The target was a DUF7723 domain-containing protein from Bacillota, possibly a single domain of it.

Target sequence: MTETDKRRIADAAEMIVGGYAFLKEQGKIKVVNLNMDEPHVMIISPSGEMLESSMDPIEQQVALDIWQEDSEFMEAVDA

Starting minibinder, 77 residues: SLPDARLRAEIEPASGDLAVARVDAERRMRAIVARYLASARRRGVTYRPLGPIRLLREPESPSEPFRLEFEFEPVPN

Predicted starting complex, target first:
């Protein structure tokens, strides 16, 4: 990924934690690791189930841990 | 240049007076950020802000939400 690509992804993300960008995508969550120059992407369901991944197992666990702890902040429309 | 951590929120105006509603929205965003920082601290992570809360979109009518953003980064151990 170029710096321009990373900026575009970051600008579209609802939440960024630990350099992992979380984007809403048609009822799913797309996670992009912006710490990498290569496209490391994971797709998860809203319940936290990994559906697809190009991340390594360490990245996957980091991203899933962030989602489990912080997903409520992805939906940050104040009730 | 890319943020390590960032939160965004859409906040419905609490008042038909948009100037009053903006102050309220900023206060509510500060509360959201405080909850996040407290949650992170319970996990052993301390964050520091990279700047003030930013207003990304100011609504033109009371039927549209404010969009706000806060960027921060972890403090090393």
């Amino acid at each position: 990924m170029t710096e321009t690509d990373k900026r575009r992804i970051a600008d579209a993300a609802e939440m960024i934690v630990g350099g992992y960008a979380f984007l809403k995508e048609q009822g799913k969550i797309k996670v992009v690791n912006l710490n990498m120059d290569e496209p490391h992407v994971m797709i998860i369901s809203p319940s936290g189930e990994m559906l697809e991944s190009s991340m390594d197992p360490i990245e996957q666990q980091v991203a899933l841990d962030i989602w489990q702890e912080d997903s409520e902040f992805m939906e940050a429309v104040d009730a | 240049s890319l943020p390590d951590a960032r939160l965004r929120a859409e906040i419905e105006p609490a008042s038909g007076d948009l100037a009053v509603a903006r102050v309220d929205a900023e206060r509510r965003m500060r509360a959201i950020v405080a909850r996040y920082l407290a949650s992170a601290r319970r996990r052993g992570v301390t964050y520091r802000p990279l700047g003030p809360i930013r207003l990304l979109r100011e609504p033109e009518s009371p039927s549209e939400p404010f969009r706000l953003e806060f960027e921060f980064e972890p403090v090393p151990n």

The site centred on a target strand running from Glu14 to Val17, followed by a loop at Gly18 and Gly19. Target helices added Lys6, Arg7, Ala10 and Asp11 near the start of the chain, and Glu69, Asp70 and Phe73 near its end. The binder paired its first strand with the target strand and laid its helix against Asp70 and Phe73. All structures and binding outcomes here were computed rather than measured. Each round mutated the best binder so far, called the parent sequence.

## Round 1: positions 6, 12 and 36

Alanine in place of Arg6, proline in place of Glu12 and phenylalanine in place of Tyr36 together yielded a binder predicted to be tighter. On the first strand, Ala6 gave up arginine's hydrogen bonds to the backbone of target Ala10 and Ala13, but kept its backbone pairing and packing with Ile16. In the helix, Phe36 lost tyrosine's contacts with target Asp70 and settled against Val17 and Phe73, plausible partners for a nonpolar ring. Pro12, in a loop, only grazed target Ala79.

Elsewhere, binder Ser39 and Tyr47 gained hydrogen bonds to target Asp70 and Gly18, respectively, while binder Arg28 lost its salt bridge to target Asp78. No single mutation could be credited, and all three entered the parent sequence.

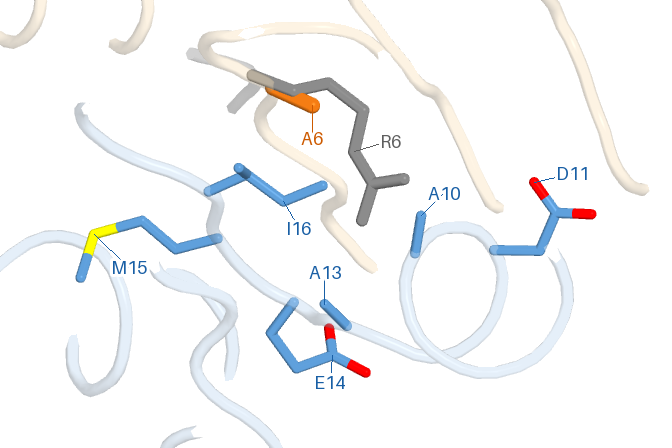
Alanine (orange) in place of binder Arg6 (gray), with target Ala10, Asp11 and Ala13 through Ile16 in blue. The close-ups each come from a single predicted structure, whose polar contacts are dashed; only those that persist from model to model count as bonds in the text.

## Round 2: position 4

With tyrosine in place of Asp4, predicted affinity moved downward. Asp4, on the first strand, had formed backbone hydrogen bonds with target Gly18 and Gly19, whereas tyrosine merely brushed Ile16. Binder Tyr47 also lost its bond to Gly18. The bulky ring may have fitted poorly beside this loop, and it was not kept.

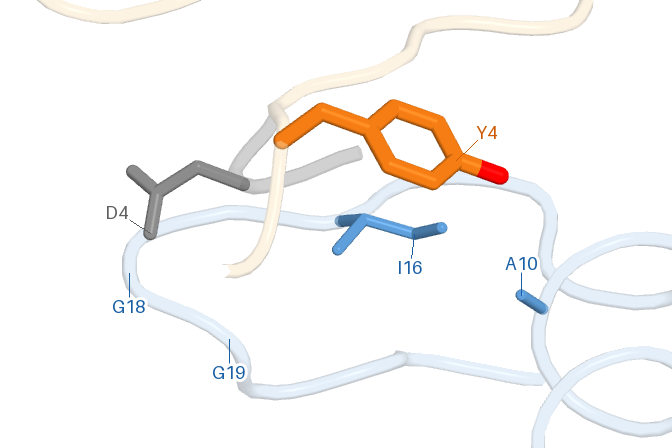
Tyrosine in place of binder Asp4, with target Ala10, Ile16, Gly18 and Gly19.

## Round 3: position 71

Aspartate in place of Glu71 appeared to impair predicted binding severely. The variant could not be placed reliably on the target and was dropped. Glu71, on the fourth strand, had no consistent target contact in this parent, so the contacts did not explain the cost of shortening it.

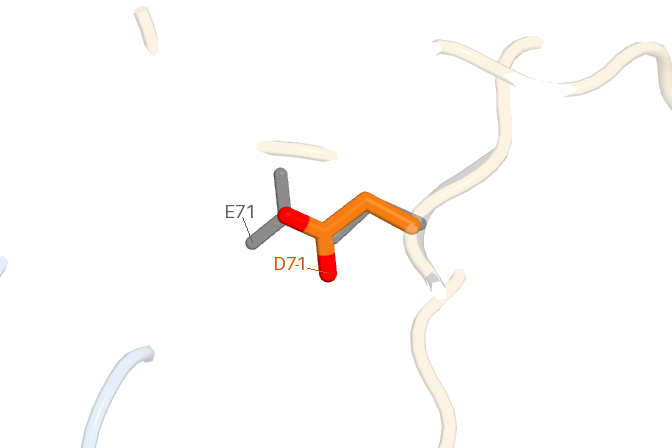
Aspartate in place of binder Glu71, with no target residue near enough to draw.

## Round 4: positions 36, 67 and 73

Tyrosine in place of Phe36, glutamate in place of Arg67 and tyrosine in place of Glu73 yielded a far looser binder in the prediction. No dependable complex emerged. In the parent, Phe36 had rested against target Val17 and Phe73, Arg67 had formed a salt bridge with target Glu14, and Glu73 had made no lasting contact. Repulsion between the new Glu67 and target Glu14 was a plausible cause, though it was not isolated. The parent sequence stood.

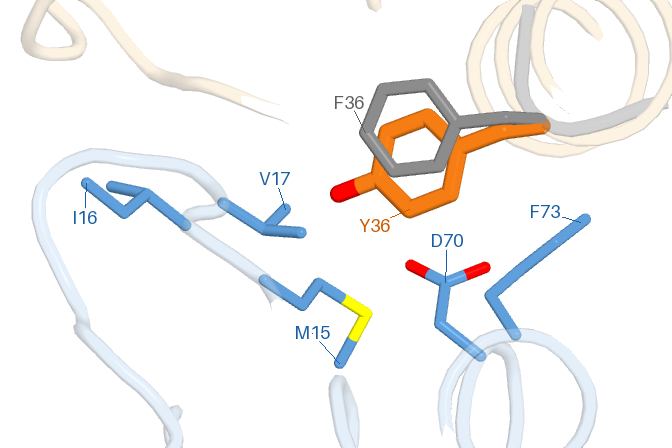
Tyrosine in place of binder Phe36, overlaid on the parent's pose, with target Met15, Ile16, Val17, Asp70 and Phe73.

## Round 5: positions 5, 6 and 10

With leucine in place of Ala5, arginine in place of Ala6 and arginine in place of Glu10, computed affinity fell steeply. All three lay on the first strand, where Ala6 had paired with target Ile16, Ala5 had lightly touched Ile16 and Val17, and Glu10 had grazed Val77. The variant had no reliable bound arrangement and was set aside. Added bulk may have disturbed the pairing, although the starting design had accommodated Arg6.

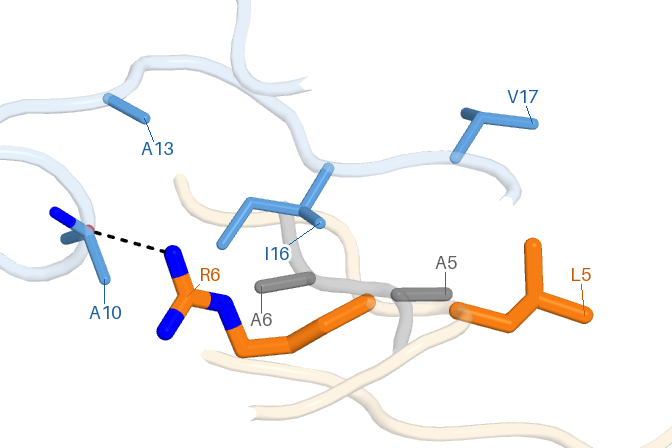
Arginine in place of binder Ala6 and leucine in place of Ala5, with target Ala10, Ala13, Ile16 and Val17.

## Round 6: position 4

Threonine in place of Asp4 appeared to impair modelled binding. The backbone bonds to target Gly18 and Gly19 gave way to a glancing contact with Ile16. Binder Ser39 and Tyr47 lost their hydrogen bonds to the target, although Arg43 gained a salt bridge with target Glu69. Since threonine is small, bulk alone seemed unlikely to explain this position's sensitivity. Asp4 stayed.

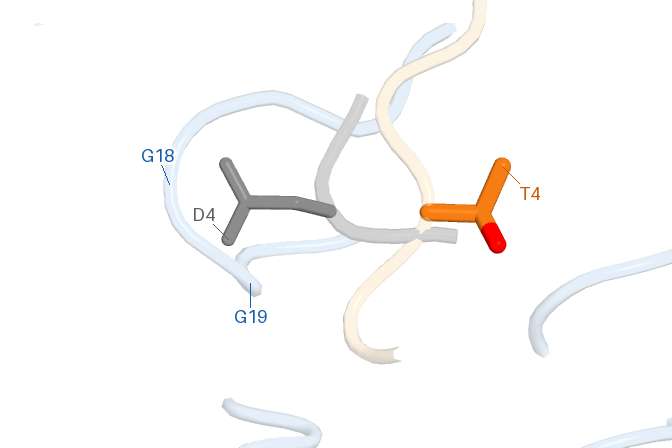
Threonine in place of binder Asp4, with target Gly18 and Gly19.

## Round 7: position 70

Leucine in place of Phe70 yielded a binder predicted to be far tighter. Neither side chain at this fourth-strand position made a persistent target contact, so the interface offered no direct explanation. The smaller, still hydrophobic leucine may have suited the binder's own packing better. Leu70 joined the parent sequence.

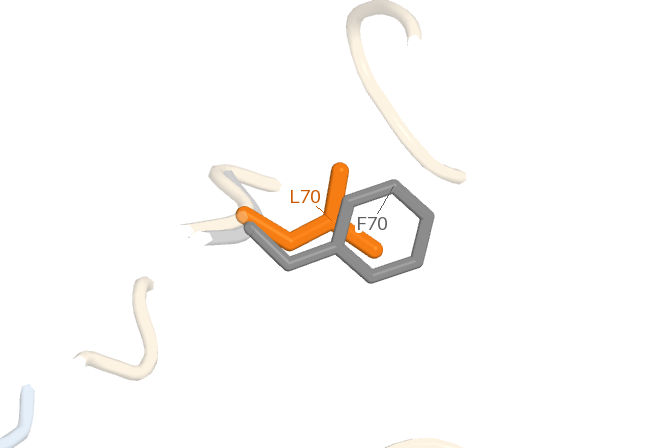
Leucine in place of binder Phe70, with no target residue near enough to draw.

## Round 8: position 4

With leucine in place of Asp4, predicted affinity moved sharply downward. Leucine kept the backbone bonds to target Gly18 and Gly19 but no longer packed against Gly18, a loss shared with tyrosine and threonine. This suggested that aspartate's close fit or charge mattered beyond the backbone pairing. The parent sequence was unchanged.

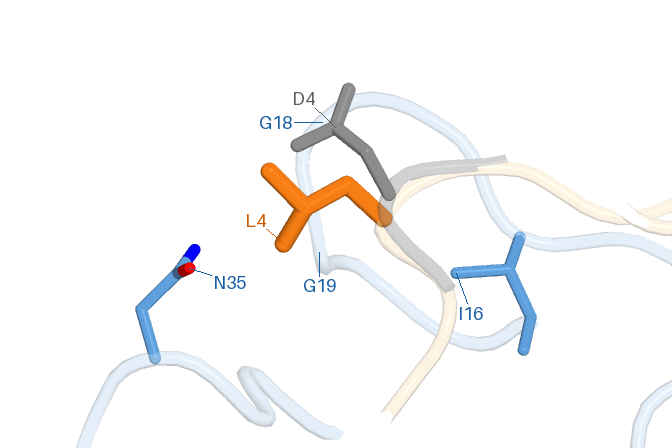
Leucine in place of binder Asp4, with target Ile16, Gly18, Gly19 and Asn35.

## Round 9: position 61

Aspartate in place of Ser61 appeared to have essentially no effect on predicted binding. This loop position made no regular contact with the target in either form, so the added charge probably had little to act on. Ser61 was retained.

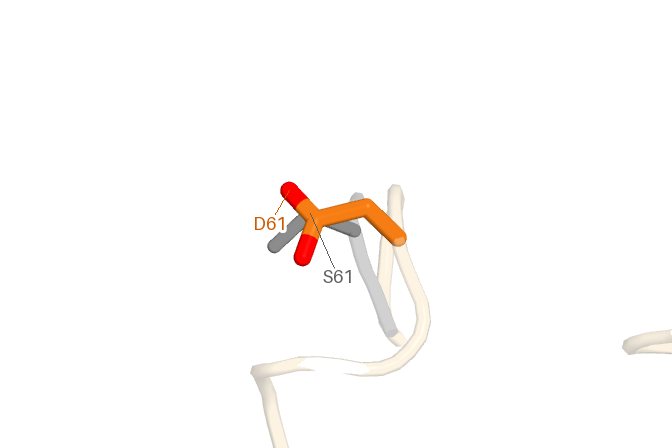
Aspartate in place of binder Ser61, with no target residue near enough to draw.

## Round 10: position 36

Leucine in place of Phe36 yielded a binder predicted to be about equivalent to the parent. Leucine still lay against target Phe73 but exchanged Val17 for Asp70, and binder Arg43 gained a salt bridge with target Glu69. An aliphatic side chain could apparently cover this patch about as well as a ring. The parent sequence kept Phe36.

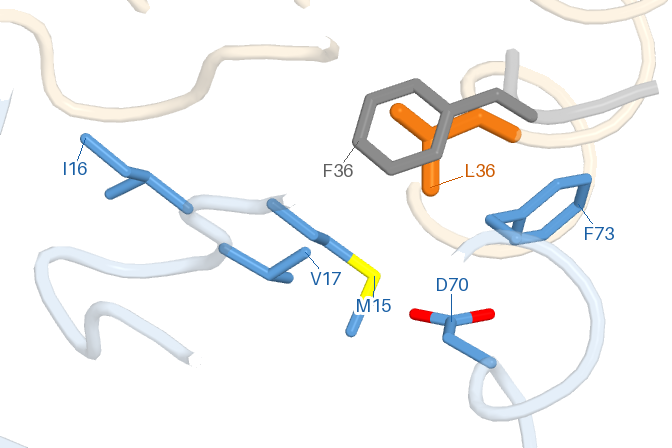
Leucine in place of binder Phe36, with target Met15, Ile16, Val17, Asp70 and Phe73.

## Round 11: position 67

With tyrosine in place of Arg67, computed affinity declined. Arginine had reached from the fourth strand to form a salt bridge with target Glu14, while neutral tyrosine found no stable partner. The loss suggested that a positive charge suited this spot, and Arg67 stayed.

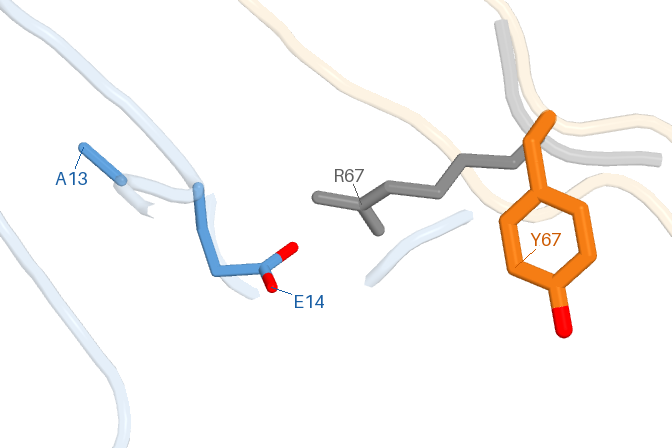
Tyrosine in place of binder Arg67, with target Ala13 and Glu14.

## Round 12: positions 32, 38 and 70

Aspartate in place of Ile32, glutamate in place of Ala38 and valine in place of Leu70 appeared to impair predicted binding. Ile32, in the helix, had packed against target Phe73, which the short, charged aspartate scarcely reached. Binder positions 38 and 70 had no sustained target contact before or after. Lost hydrophobic packing may have contributed, as may changes within the binder, and none of the mutations was kept.

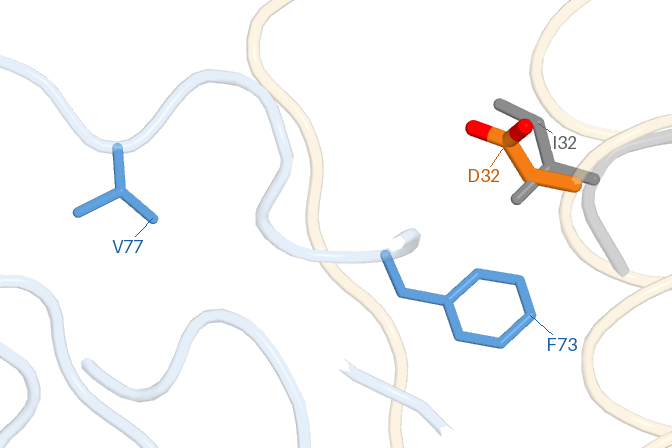
Aspartate in place of binder Ile32, with target Phe73 and Val77.

## Round 13: position 5

Leucine in place of Ala5 yielded a binder predicted to be far looser. Alanine had only skimmed target Ile16 and Val17, yet with leucine no trustworthy complex was obtained. There was probably too little room beside the paired strands for a larger side chain, which could also account for round 5. Ala5 remained.

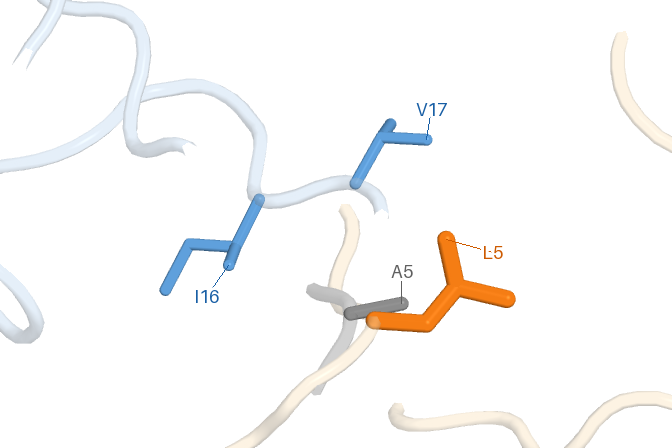
Leucine in place of binder Ala5, with target Ile16 and Val17.

## Round 14: positions 28, 32 and 47

With leucine in place of Arg28, valine in place of Ile32 and isoleucine in place of Tyr47, modelled affinity dropped greatly. In the helix, Leu28 lost a faint contact with target Ala79, and the shorter Val32 hardly reached Phe73. On the second strand, Ile47 lacked tyrosine's hydroxyl and lost the bond to the backbone of target Gly18. These losses could not be weighed separately, and the parent sequence stood.

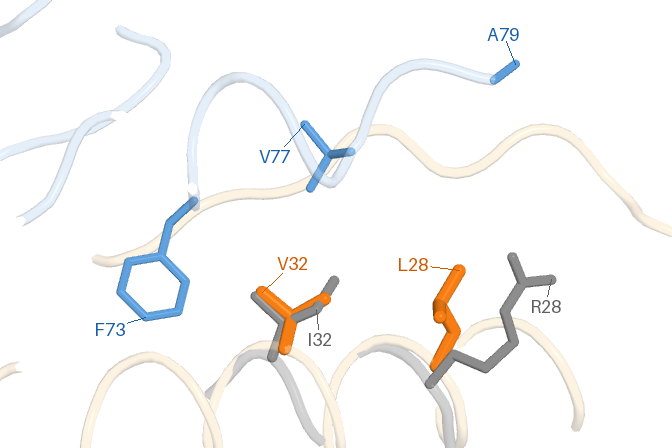
Valine in place of binder Ile32 and leucine in place of Arg28, with target Phe73, Val77 and Ala79.

## Round 15: position 6

Serine in place of Ala6 appeared to weaken predicted binding. Backbone pairing with target Ile16 survived, but packing against it did not, perhaps because a hydroxyl suited that nonpolar neighbour poorly. Binder Arg8 gained a hydrogen bond to the backbone of target Asp11, and binder Glu71 no longer sat near Asp11's like charge, but these changes apparently did not compensate. Ala6 was retained.

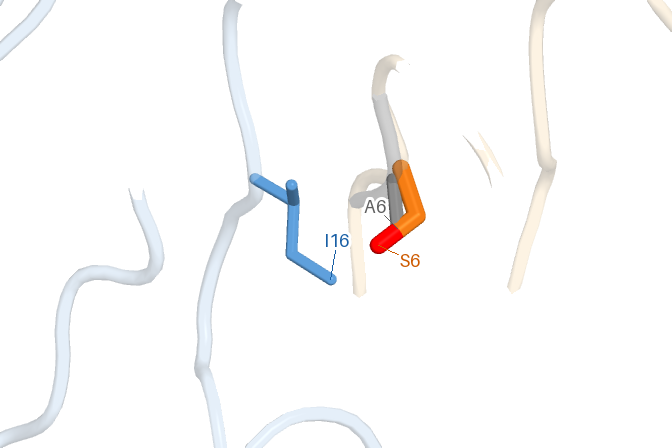
Serine in place of binder Ala6, with target Ile16.

## Round 16: positions 2, 10 and 36

Glycine in place of Leu2, aspartate in place of Glu10 and histidine in place of Phe36 yielded a much looser binder in the prediction. In the parent, Leu2 had lain against target Lys6 and Arg7, Glu10 had brushed Ala76 and Val77, and Phe36 had covered Val17 and Phe73. Removing two hydrophobic side chains may have been responsible, but the variant's placement was too uncertain to show this. It was not carried forward.

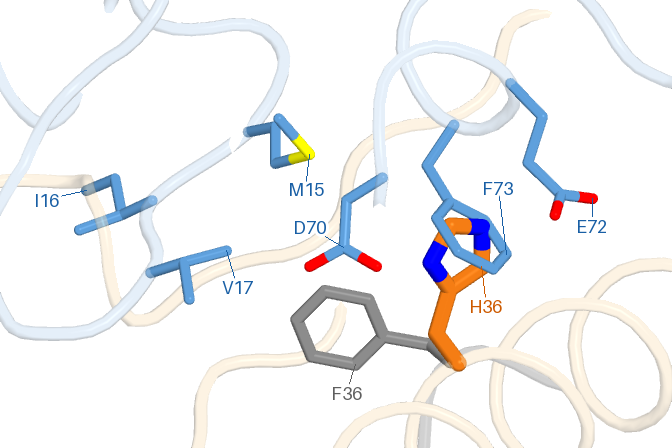
Histidine in place of binder Phe36, overlaid on the parent's pose, with target Met15 through Val17, Asp70, Glu72 and Phe73.

## What the predictions favored

The best design came from round 7. It carried Ala6, Pro12, Phe36 and Leu70, and was predicted to bind far better than the start.

Its sequence: SLPDAALRAEIPPASGDLAVARVDAERRMRAIVARFLASARRRGVTYRPLGPIRLLREPESPSEPFRLELEFEPVPN

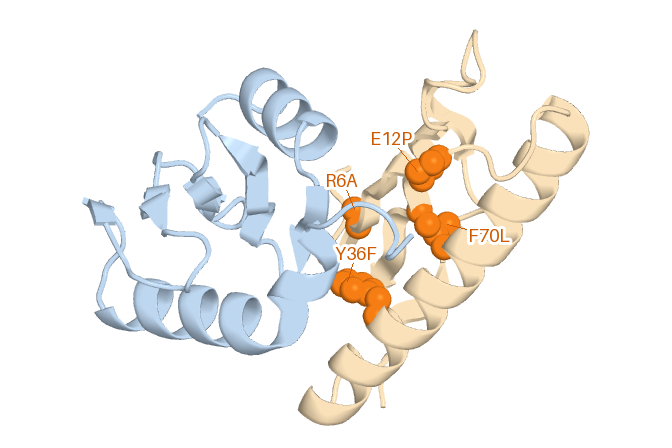
The whole final complex, with the target pale blue, the binder pale orange and side chains that differ from the start as orange spheres.

The predictions favored a binder strand paired along target Glu14 to Gly19 through the backbones of Asp4, Ala6 and Arg8. Aspartate outperformed every alternative tried at position 4, and alanine was preferred to leucine at 5 and serine at 6. On the helix, nonpolar side chains suited target Phe73, with isoleucine at 32 and either phenylalanine or leucine at 36.

Around this core, binder Arg67 paired with target Glu14, Tyr47 bonded to Gly18, Ser39 and Arg43 engaged Asp70, and Leu2 rested on Lys6 and Arg7. Of these, only Arg67 was tested alone. On the fourth strand, the predictions also preferred leucine to phenylalanine at 70, and glutamate to aspartate at 71, which formed a salt bridge with target Arg7 in the final model. They argued against replacing binder Asp4, adding bulk at 5, putting polar side chains against target Phe73, or removing the positive charge opposite target Glu14.